User: One isoleucine of the target, a ferredoxin family protein, lies in a strand near the end of the chain and draws side chains from a nanobody's first binding loop. These are the two sequences.
Target, ferredoxin family protein: MAKINKKFKLFIDEELCKGCNICVELCNLHVFDISPKINNKGYYIPVPERIEDCNGCQICELSCPELSLILEEIRL
Starting nanobody: EVQLVESGGGLVQAGESLRLSCAASGSIADALRAGWYRQPPGKQREGVAAIRSSGLIMYAESVKGRFAISKANAKNTVYLQMNSLRPEDTAVYYCKVLRNYRGYWGQGTQVTVSS

Predicted structure:
Amino acid sequence: MAKINKKFKLFIDEELCKGCNICVELCNLHVFDISPKINNKGYYIPVPERIEDCNGCQICELSCPELSLILEEIRL
Amino acid sequence: EVQLVESGGGLVQAGESLRLSCAASGSIADALRAGWYRQPPGKQREGVAAIRSSGLIMYAESVKGRFAISKANAKNTVYLQMNSLRPEDTAVYYCKVLRNYRGYWGQGTQVTVSS
Repeated sequence: MAKINKKFKLFIDEELCKGCNICVELCNLHVFDISPKINNKGYYIPVPERIEDCNGCQICELSCPELSLILEEIRL
Repeated sequence: EVQLVESGGGLVQAGESLRLSCAASGSIADALRAGWYRQPPGKQREGVAAIRSSGLIMYAESVKGRFAISKANAKNTVYLQMNSLRPEDTAVYYCKVLRNYRGYWGQGTQVTVSS
């Protein structure tokens, strides 16, 4: 019986993100690093460096106060 | 390229309702996300409501239970129903559509809520 592997992609809309790091703090699987990247508005944007560890819970997307995060499941 | 035109803004009293519309020049059925954002006087633009192509809906905490986002793919239109309006909801409201990770903005519509 073949098991379907679930993989995820995370998009952070830099036009909207203000670098509050709520998503970093709430992610139980520690997918994000704290803000190594500054955008053209002077904000340090979280980076999903360990997206492979994501379980798809969507807490980061649903908790973003700027509505700037999108978590997509990649279907194989 | 998608062009977006907001309408439905205006001056209302606290407790009243408004419905905003965002008409798109092209199909929004495959847009990854469509949403409403607002810029209060003297503040930065902030998120209000968003709807994913999957149907997932998100709201800012300040508007939950009062605002409802929807979209009509056949009309290429995104709506924001705003109930129980408060003076702090005063802002220019912008529609944004995210398609292929490209963001398209409308021109904005003014909503003013007097006490």
What surrounds that isoleucine?

Advisor: It is target Ile70. The nanobody's Leu32 and Arg33, both in CDR1, pack on it. Target Phe11, Leu62 and Leu67 add more greasy surface, while Lys9, Asp13, Glu61 and Glu72 bring charge. Binder Arg52 in CDR2 pairs with Glu61, and Lys96 in CDR3 pairs with Asp13 and Glu15. Every structure and outcome discussed here is computed by a structure prediction model; no assay has measured any of them.

User: Arg33 also hydrogen-bonds to the backbone of target Leu67 and Leu69, and Tyr101 in CDR3 packs on Lys9 and Phe11 and hydrogen-bonds to Glu72. What happens to binding if we go with R33N/Y101F?

Advisor: Predicted binding gets weaker, so the starting design remains the baseline. Asn33 still packs on Ile70 but loses both backbone hydrogen bonds. Phe101 keeps its packing and loses the bond to Glu72. A likely reason is that polar links disappear with no new greasy contact in return, though the two mutations aren't separated.

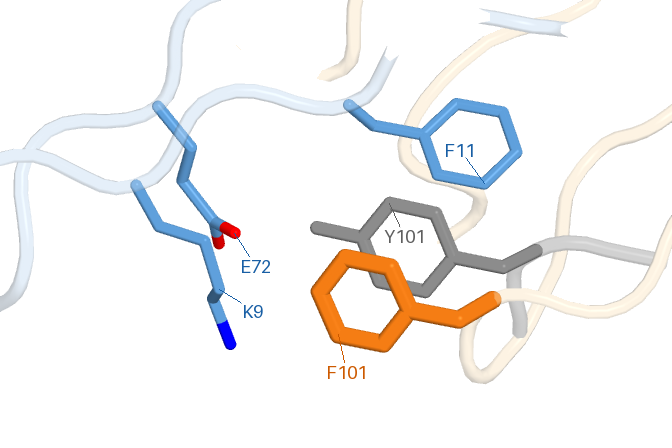
Y101F beside target Lys9, Phe11 and Glu72, with the old side chain in gray, the new one in orange and the target residues in blue. Each close-up shows one of several predicted models, with close polar atoms joined by dashes; the text counts only contacts that most of the models share.

User: Now CDR2, where Arg52 bridges to Glu61 and Leu56 packs on target Leu62. If R52Y/L56F were the only difference from the baseline, would binding remain the same?

Advisor: No, it is predicted to decrease sharply, and the baseline stands. The model can't place this variant with confidence, so its new contacts are unknown. Tyrosine lacks arginine's positive charge, which probably costs the salt bridge with Glu61. What the larger Phe56 contributes is unclear.

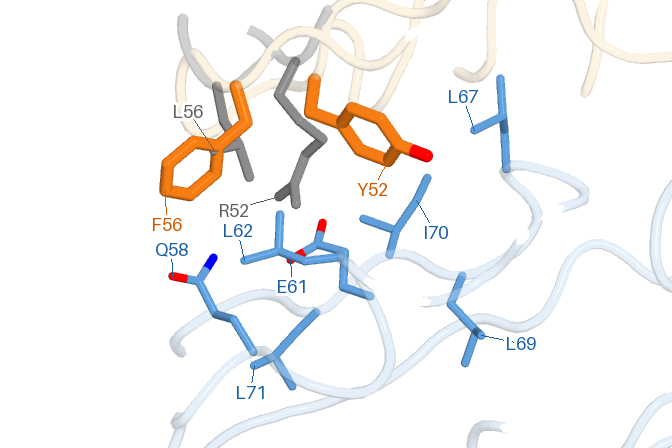
R52Y and L56F shown near target Glu61, Leu62 and Leu71.

User: Back to Arg33, together with Leu98, a CDR3 residue that packs on Phe11. What is the net effect on binding when the baseline is altered to give the R33M/L98Y variant?

Advisor: A net gain in predicted binding; both mutations carry forward into the new baseline. Met33 gives up arginine's hydrogen bonds but keeps packing on Ile70. Tyr98 holds Phe11, adds packing on Ile70 and hydrogen-bonds to Glu72. Those added contacts may outweigh the lost ones, which include Lys96's salt bridge with Glu15; its bridge to Asp13 remains.

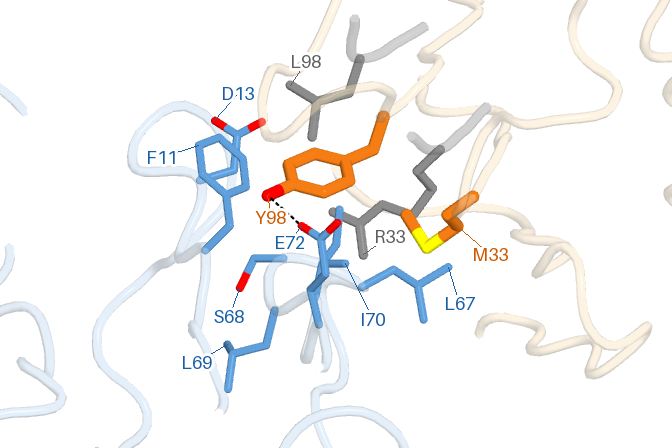
R33M and L98Y shown with target Phe11, Leu67, Ile70 and Glu72.

User: Leu32 now touches Ile70 and Glu72, close to the new Tyr98. In what direction, if any, would L32F/Y98H move binding to the target?

Advisor: Downward, by prediction, so the baseline keeps Leu32 and Tyr98. The local contacts don't explain it: Phe32 adds Leu71 to its partners, and His98 keeps Phe11, Ile70 and the hydrogen bond to Glu72. Elsewhere, the backbone of binder Arg45 loses its hydrogen bond to target Lys18, but whether that matters is uncertain.

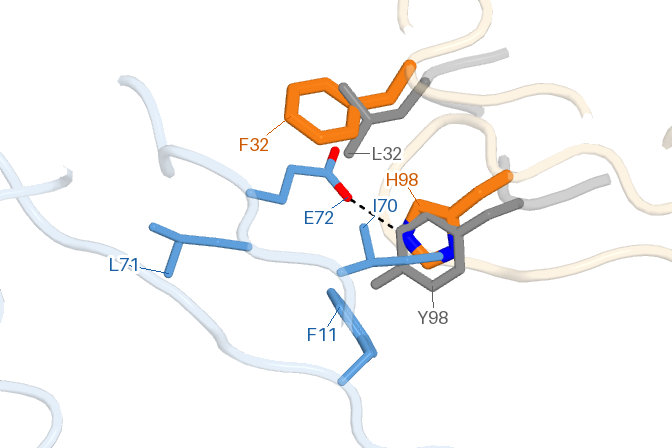
L32F and Y98H shown around target Phe11, Ile70, Leu71 and Glu72.

User: Leu32 could instead carry a positive charge, while Tyr101, which packs on Lys9 and Glu72, gives up its ring. What's the binding verdict on L32R/Y101M?

Advisor: Unfavorable: much weaker predicted binding, with the baseline unchanged. No reliable placement comes with this variant, so there are no new contacts to compare. The drop can't be assigned to Arg32 or to Met101, and its cause stays open.

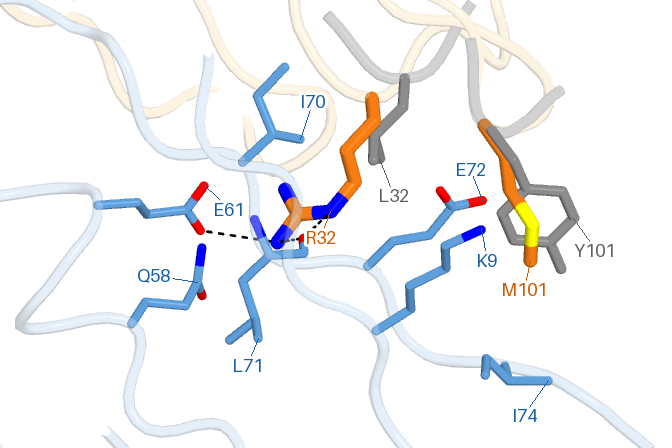
L32R and Y101M shown near target Lys9, Ile70 and Glu72.

User: Leu56 covers Leu62, and Tyr98 reaches Phe11, Ile70 and Glu72. What happens to binding if we go with L56S/Y98N?

Advisor: It gets far weaker in the prediction, and the baseline stays. The modelled position is again too uncertain to read contacts from. Serine and asparagine are smaller and more polar than the residues they replace, so lost hydrophobic cover at both sites is a plausible reason. The pair doesn't reveal which loss counts more.

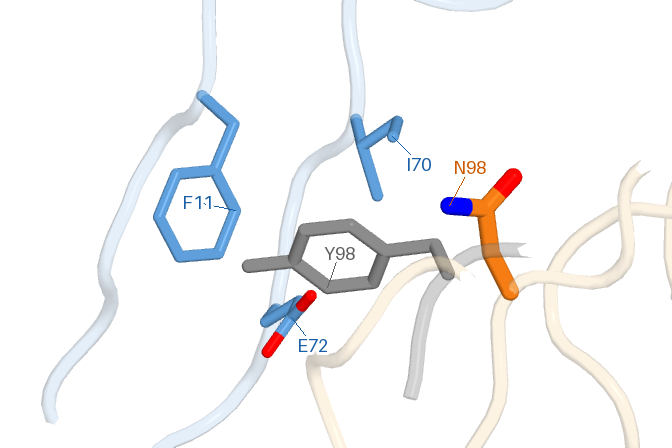
Y98N shown with target Phe11, Ile70 and Glu72.

User: Suppose lysine takes position 32, with methionine at 101. If L32K/Y101M were the only difference from the baseline, would binding remain the same?

Advisor: No, a large decrease is predicted, so neither mutation is kept. This time the contacts can be read: Lys32 loses Ile70 but stays against Glu72, and Met101 still packs on Lys9 and Glu72. That is a modest change for so large a drop, and the contacts alone don't account for it.

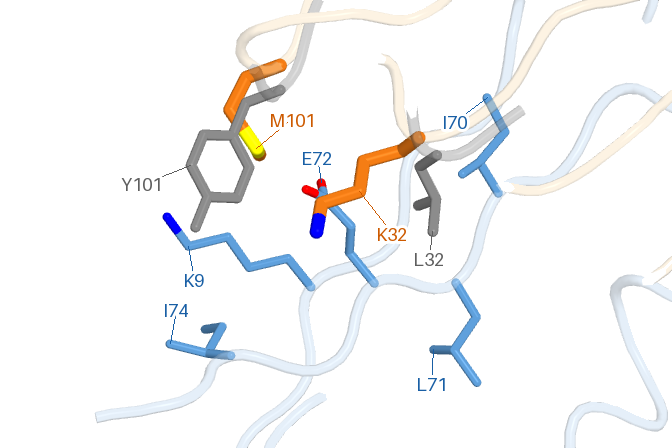
L32K and Y101M shown near target Lys9, Ile70 and Glu72.

User: CDR2 also has Ala50, which only grazes target Leu67, and Met58, which packs on Glu61 and Leu62. What is the net effect on binding when the baseline is altered to give the A50N/M58I variant?

Advisor: A net loss in predicted binding; the baseline keeps Ala50 and Met58. Asn50 still just brushes Leu67. Ile58 holds Leu62 but exchanges Glu61 for Leu67. Nearby, Arg52 stops packing on Glu61 and moves its hydrogen bond from the backbone of Leu71 to that of Leu69. Disturbance around Arg52 may contribute, though which mutation causes it is unknown.

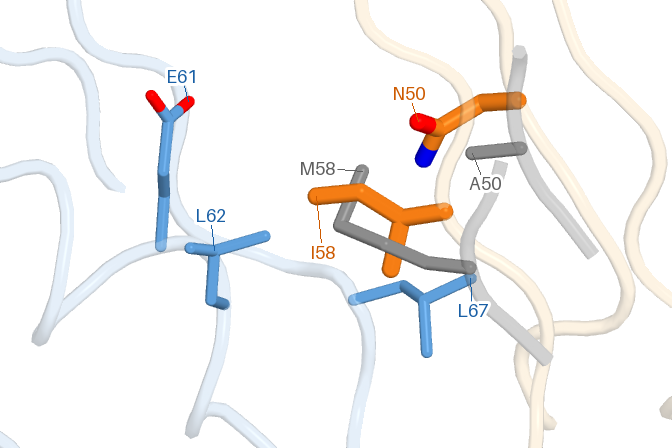
A50N and M58I shown near target Glu61, Leu62 and Leu67.

User: Consider gentler swaps: Met33 on Ile70 becomes leucine, and Arg52 on Glu61 becomes lysine. In what direction, if any, would M33L/R52K move binding to the target?

Advisor: Upward, according to the prediction, and both mutations join the baseline. Leu33 still packs on Ile70. Lys52 preserves the salt bridge with Glu61 and the hydrogen bond to the backbone of Leu71. Tyr98 even loses its hydrogen bond to Glu72, so the contacts show why the swaps are tolerated but not why binding improves.

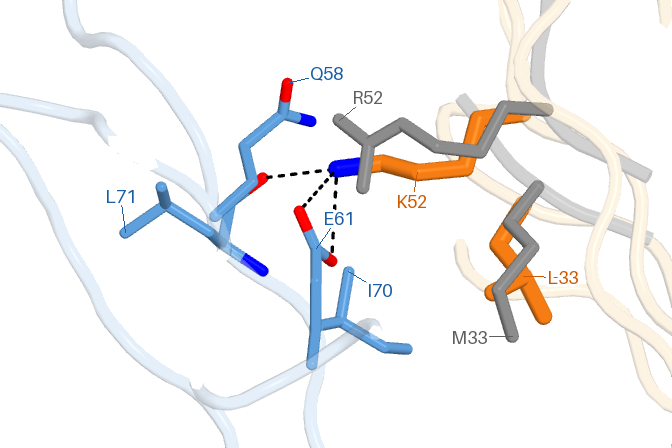
M33L and R52K shown with target Glu61, Ile70 and Leu71.

User: What if position 33 gets a much bigger ring while Tyr98 loses its own? What's the binding verdict on L33W/Y98I?

Advisor: Unfavorable: far weaker predicted binding, and the baseline remains. Trp33 packs on Leu67 as well as Ile70, but Ile98 keeps only Ile70 and lets go of Phe11. Isoleucine has neither tyrosine's aromatic ring nor its hydroxyl, a likely part of the loss. Tryptophan's bulk could also hurt; the pair leaves that open.

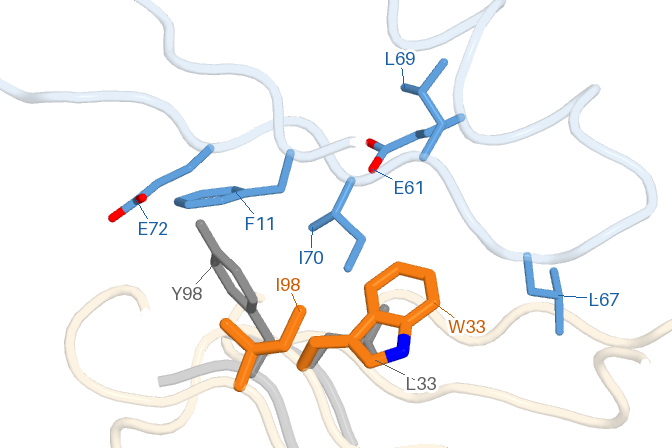
L33W and Y98I shown near target Phe11, Leu67 and Ile70.

User: Tyr101 sits between a positive Lys9 and a negative Glu72. What happens to binding if we go with L33F/Y101R?

Advisor: Predicted binding weakens, leaving the baseline as it was. Phe33 still packs on Ile70. Arg101 forms a salt bridge with Glu72 and packs on Ile74, but its positive charge also lies close to Lys9. That repulsion may offset the new bridge, although Phe33 could share the blame.

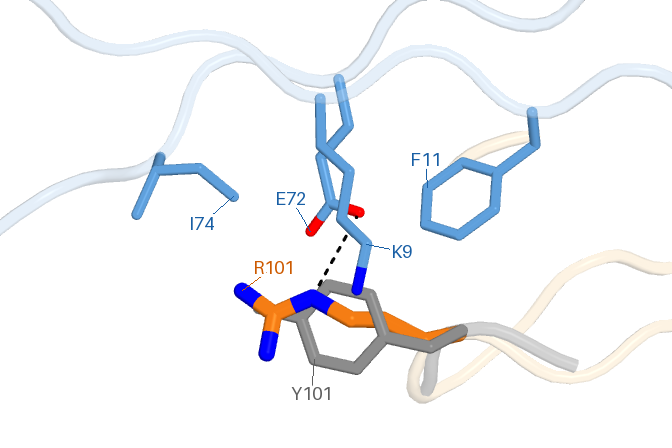
Y101R shown between target Lys9 and Glu72, with Ile74 nearby.

User: Take the same arginine with a different CDR1 partner. If L32F/Y101R were the only difference from the baseline, would binding remain the same?

Advisor: No, it is expected to decrease, and the baseline holds. Phe32 keeps leucine's contacts with Ile70 and Glu72. Arg101 again bridges to Glu72 with Lys9 close by. Seeing Arg101 in two weaker variants with different partners fits the idea of repulsion from Lys9, without isolating it.

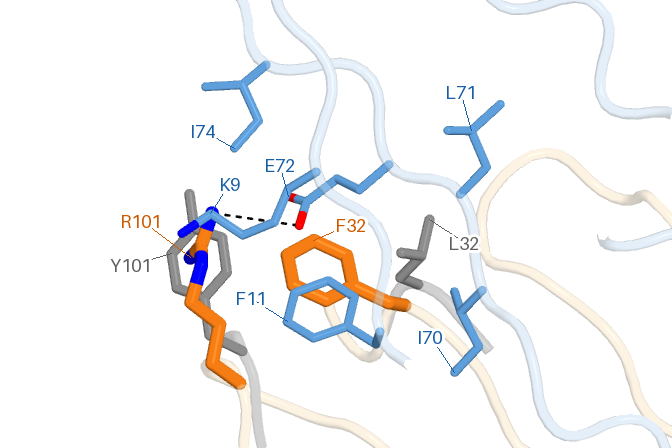
L32F and Y101R shown with target Lys9, Ile70 and Glu72.

User: Then reverse the charge at 101, and lengthen Ala50 beside Leu67. What is the net effect on binding when the baseline is altered to give the A50K/Y101E variant?

Advisor: A large net loss in predicted binding, so the baseline is unchanged. Glu101 pairs with Lys9 but sits near the like-charged Glu72. Lys50 packs on Leu67 and hydrogen-bonds to the backbone of Leu69. Meanwhile, framework contacts from Tyr37, Gln44 and Arg45 to Leu67, Tyr43 and Lys18 disappear. The longer Lys50 may disturb them, but that is only an inference.

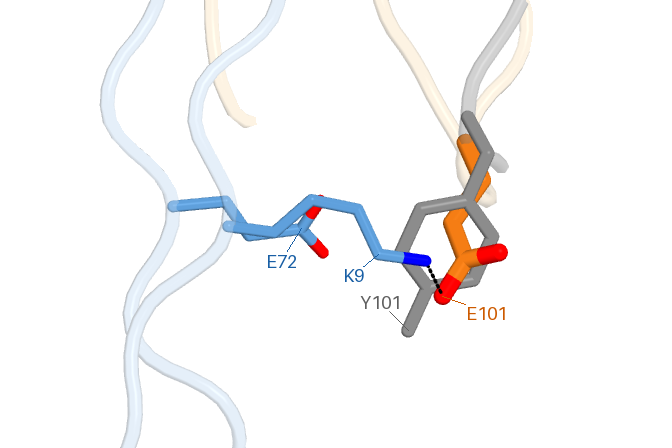
Y101E shown with target Lys9 and Glu72.

User: Leu32 packs on Ile70 and Glu72, and Tyr101 on Lys9 and Glu72. In what direction, if any, would L32S/Y101D move binding to the target?

Advisor: Upward, the model predicts, and both mutations enter the baseline. Ser32 leaves Ile70 but gains a hydrogen bond to Glu72. Asp101 forms a salt bridge with Lys9, despite having Glu72's like charge nearby. Small polar or charged side chains may suit this charged corner, though the two mutations share the credit.

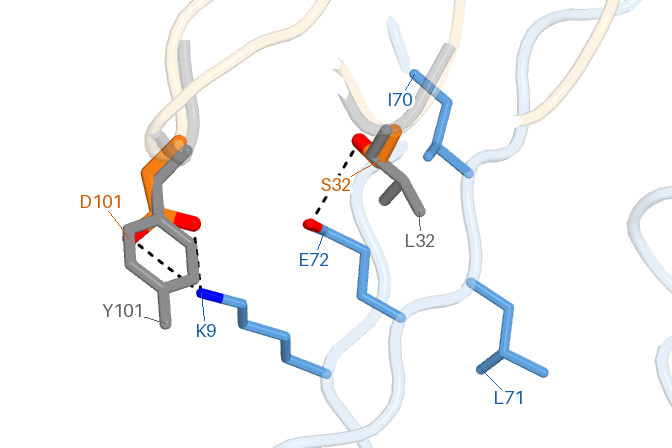
L32S and Y101D shown with target Lys9, Ile70 and Glu72.

User: Now put leucine back at 32 and strip the side chain from position 56. What's the binding verdict on S32L/L56G?

Advisor: Unfavorable: much weaker binding is predicted, so Ser32 and Leu56 stay in the baseline. Leu32 regains Ile70 but loses the hydrogen bond to Glu72. Gly56 makes no lasting contact with the target. With no side chain to cover Leu62, glycine probably accounts for some of the drop.

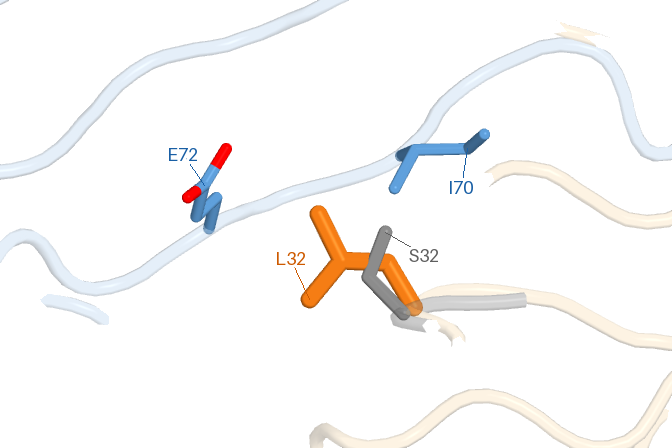
S32L shown with target Ile70 and Glu72.

User: Leu33 packs on Ile70, and Tyr98 spans Phe11, Ile70 and Glu72. What happens to binding if we go with L33G/Y98I?

Advisor: It becomes far weaker in the prediction; the baseline is kept. Gly33 has no stable target contact. Ile98 retains Phe11 and Ile70 but not Glu72. Lost greasy cover at 33 and a lost aromatic ring at 98 both fit the result, and their shares can't be told apart.

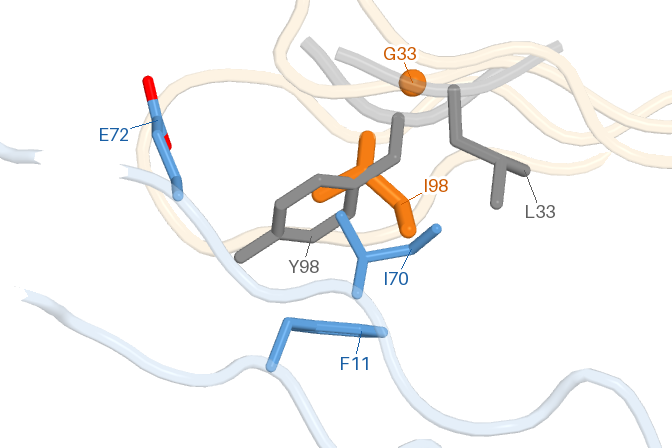
L33G and Y98I shown near target Phe11, Ile70 and Glu72.

User: Ser32 hydrogen-bonds to Glu72, while Lys96 in CDR3 bridges to Asp13. If S32E/K96S were the only difference from the baseline, would binding remain the same?

Advisor: No, it is predicted to fall steeply, and the baseline stands. The variant has no trustworthy placement. Charge offers a likely reason: Glu32 would bring a negative group toward Glu72, and Ser96 can't replace lysine's salt bridge with Asp13.

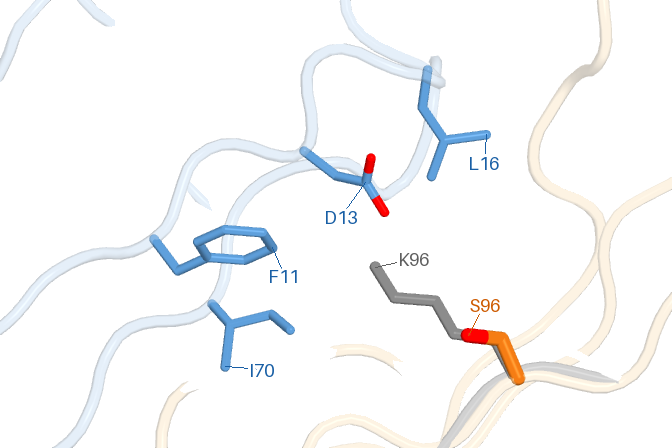
K96S laid onto the earlier design's pose, near target Phe11, Asp13 and Leu16.

User: Next, a charge at 33 facing Ile70, and a greasy residue at 52 facing Glu61. What is the net effect on binding when the baseline is altered to give the L33D/K52V variant?

Advisor: A large net loss in predicted binding; Leu33 and Lys52 remain in the baseline. The model again settles on no clear position. The swap seems mismatched on both sides: Asp33 puts charge against greasy Ile70, and uncharged Val52 can't pair with Glu61.

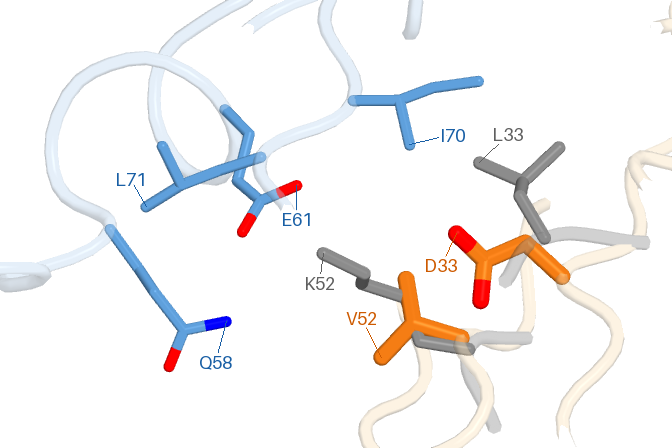
L33D and K52V laid onto the earlier design's pose, near target Glu61, Ile70 and Leu71.

User: Histidine at 52 is at least polar, and glutamate at 98 is longer than asparagine. In what direction, if any, would K52H/Y98E move binding to the target?

Advisor: Steeply downward, by prediction, so the baseline doesn't change. Contacts can't be judged from so uncertain a model. Histidine is usually less positively charged than lysine, a weaker match for Glu61, and Glu98 would bring like charge toward Glu72. Either could contribute.

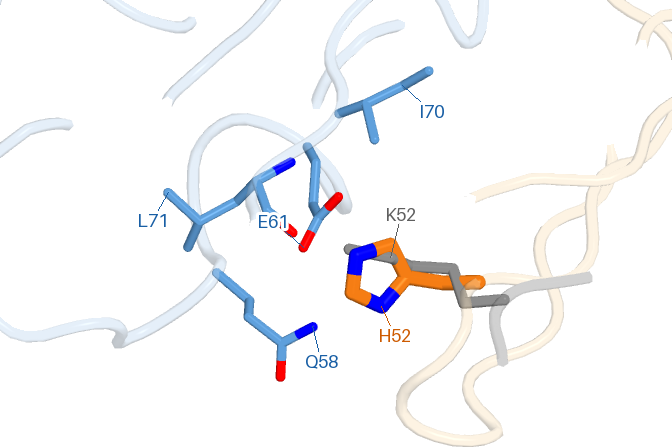
K52H laid onto the earlier design's pose, near target Glu61, Ile70 and Leu71.

User: Which design does that leave on top?

Advisor: The baseline carrying L32S, R33L, R52K, L98Y and Y101D. Its predicted binding is far stronger than the starting design's, and its modelled interface is confident.
Best design: EVQLVESGGGLVQAGESLRLSCAASGSIADASLAGWYRQPPGKQREGVAAIKSSGLIMYAESVKGRFAISKANAKNTVYLQMNSLRPEDTAVYYCKVYRNDRGYWGQGTQVTVSS

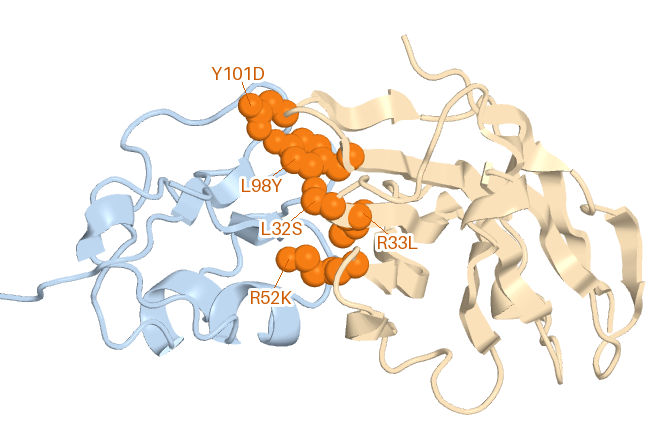
The whole complex, with the target in pale blue, the binder in pale orange and the side chains that differ from the start as orange spheres.

User: So what does this target want from a binder?

Advisor: The predictions favor a greasy center with matched charges around it. At 33, a mid-sized hydrophobic residue suits Ile70: methionine and then leucine appear in improved variants, while asparagine, glycine, aspartate and the larger rings appear in weaker ones. At 98, keep tyrosine for Phe11, Ile70 and Glu72; histidine, asparagine, isoleucine and glutamate all accompany losses.

At 52, favor lysine or arginine opposite Glu61, and avoid tyrosine, valine and histidine. Keep Leu56 over Leu62, since phenylalanine, serine and glycine there all coincide with large drops. Lys96 suits Asp13. Small Ala50 and Met58 are also the safer choices, on thinner evidence.

Near Lys9 and Glu72, Ser32 with Asp101 is the favored pair. Be wary of arginine, lysine or glutamate at 32, and of arginine or methionine at 101. Glu101 is less clear, having been tried only alongside Lys50. In the framework, Tyr37, Gln44, Arg45 and Trp105 contact the area around Leu16, Lys18, Tyr43 and Leu67 and were never mutated, so keeping them is the cautious choice.

Every variant changes two residues at once, so these are patterns across pairs, not proven effects of single mutations.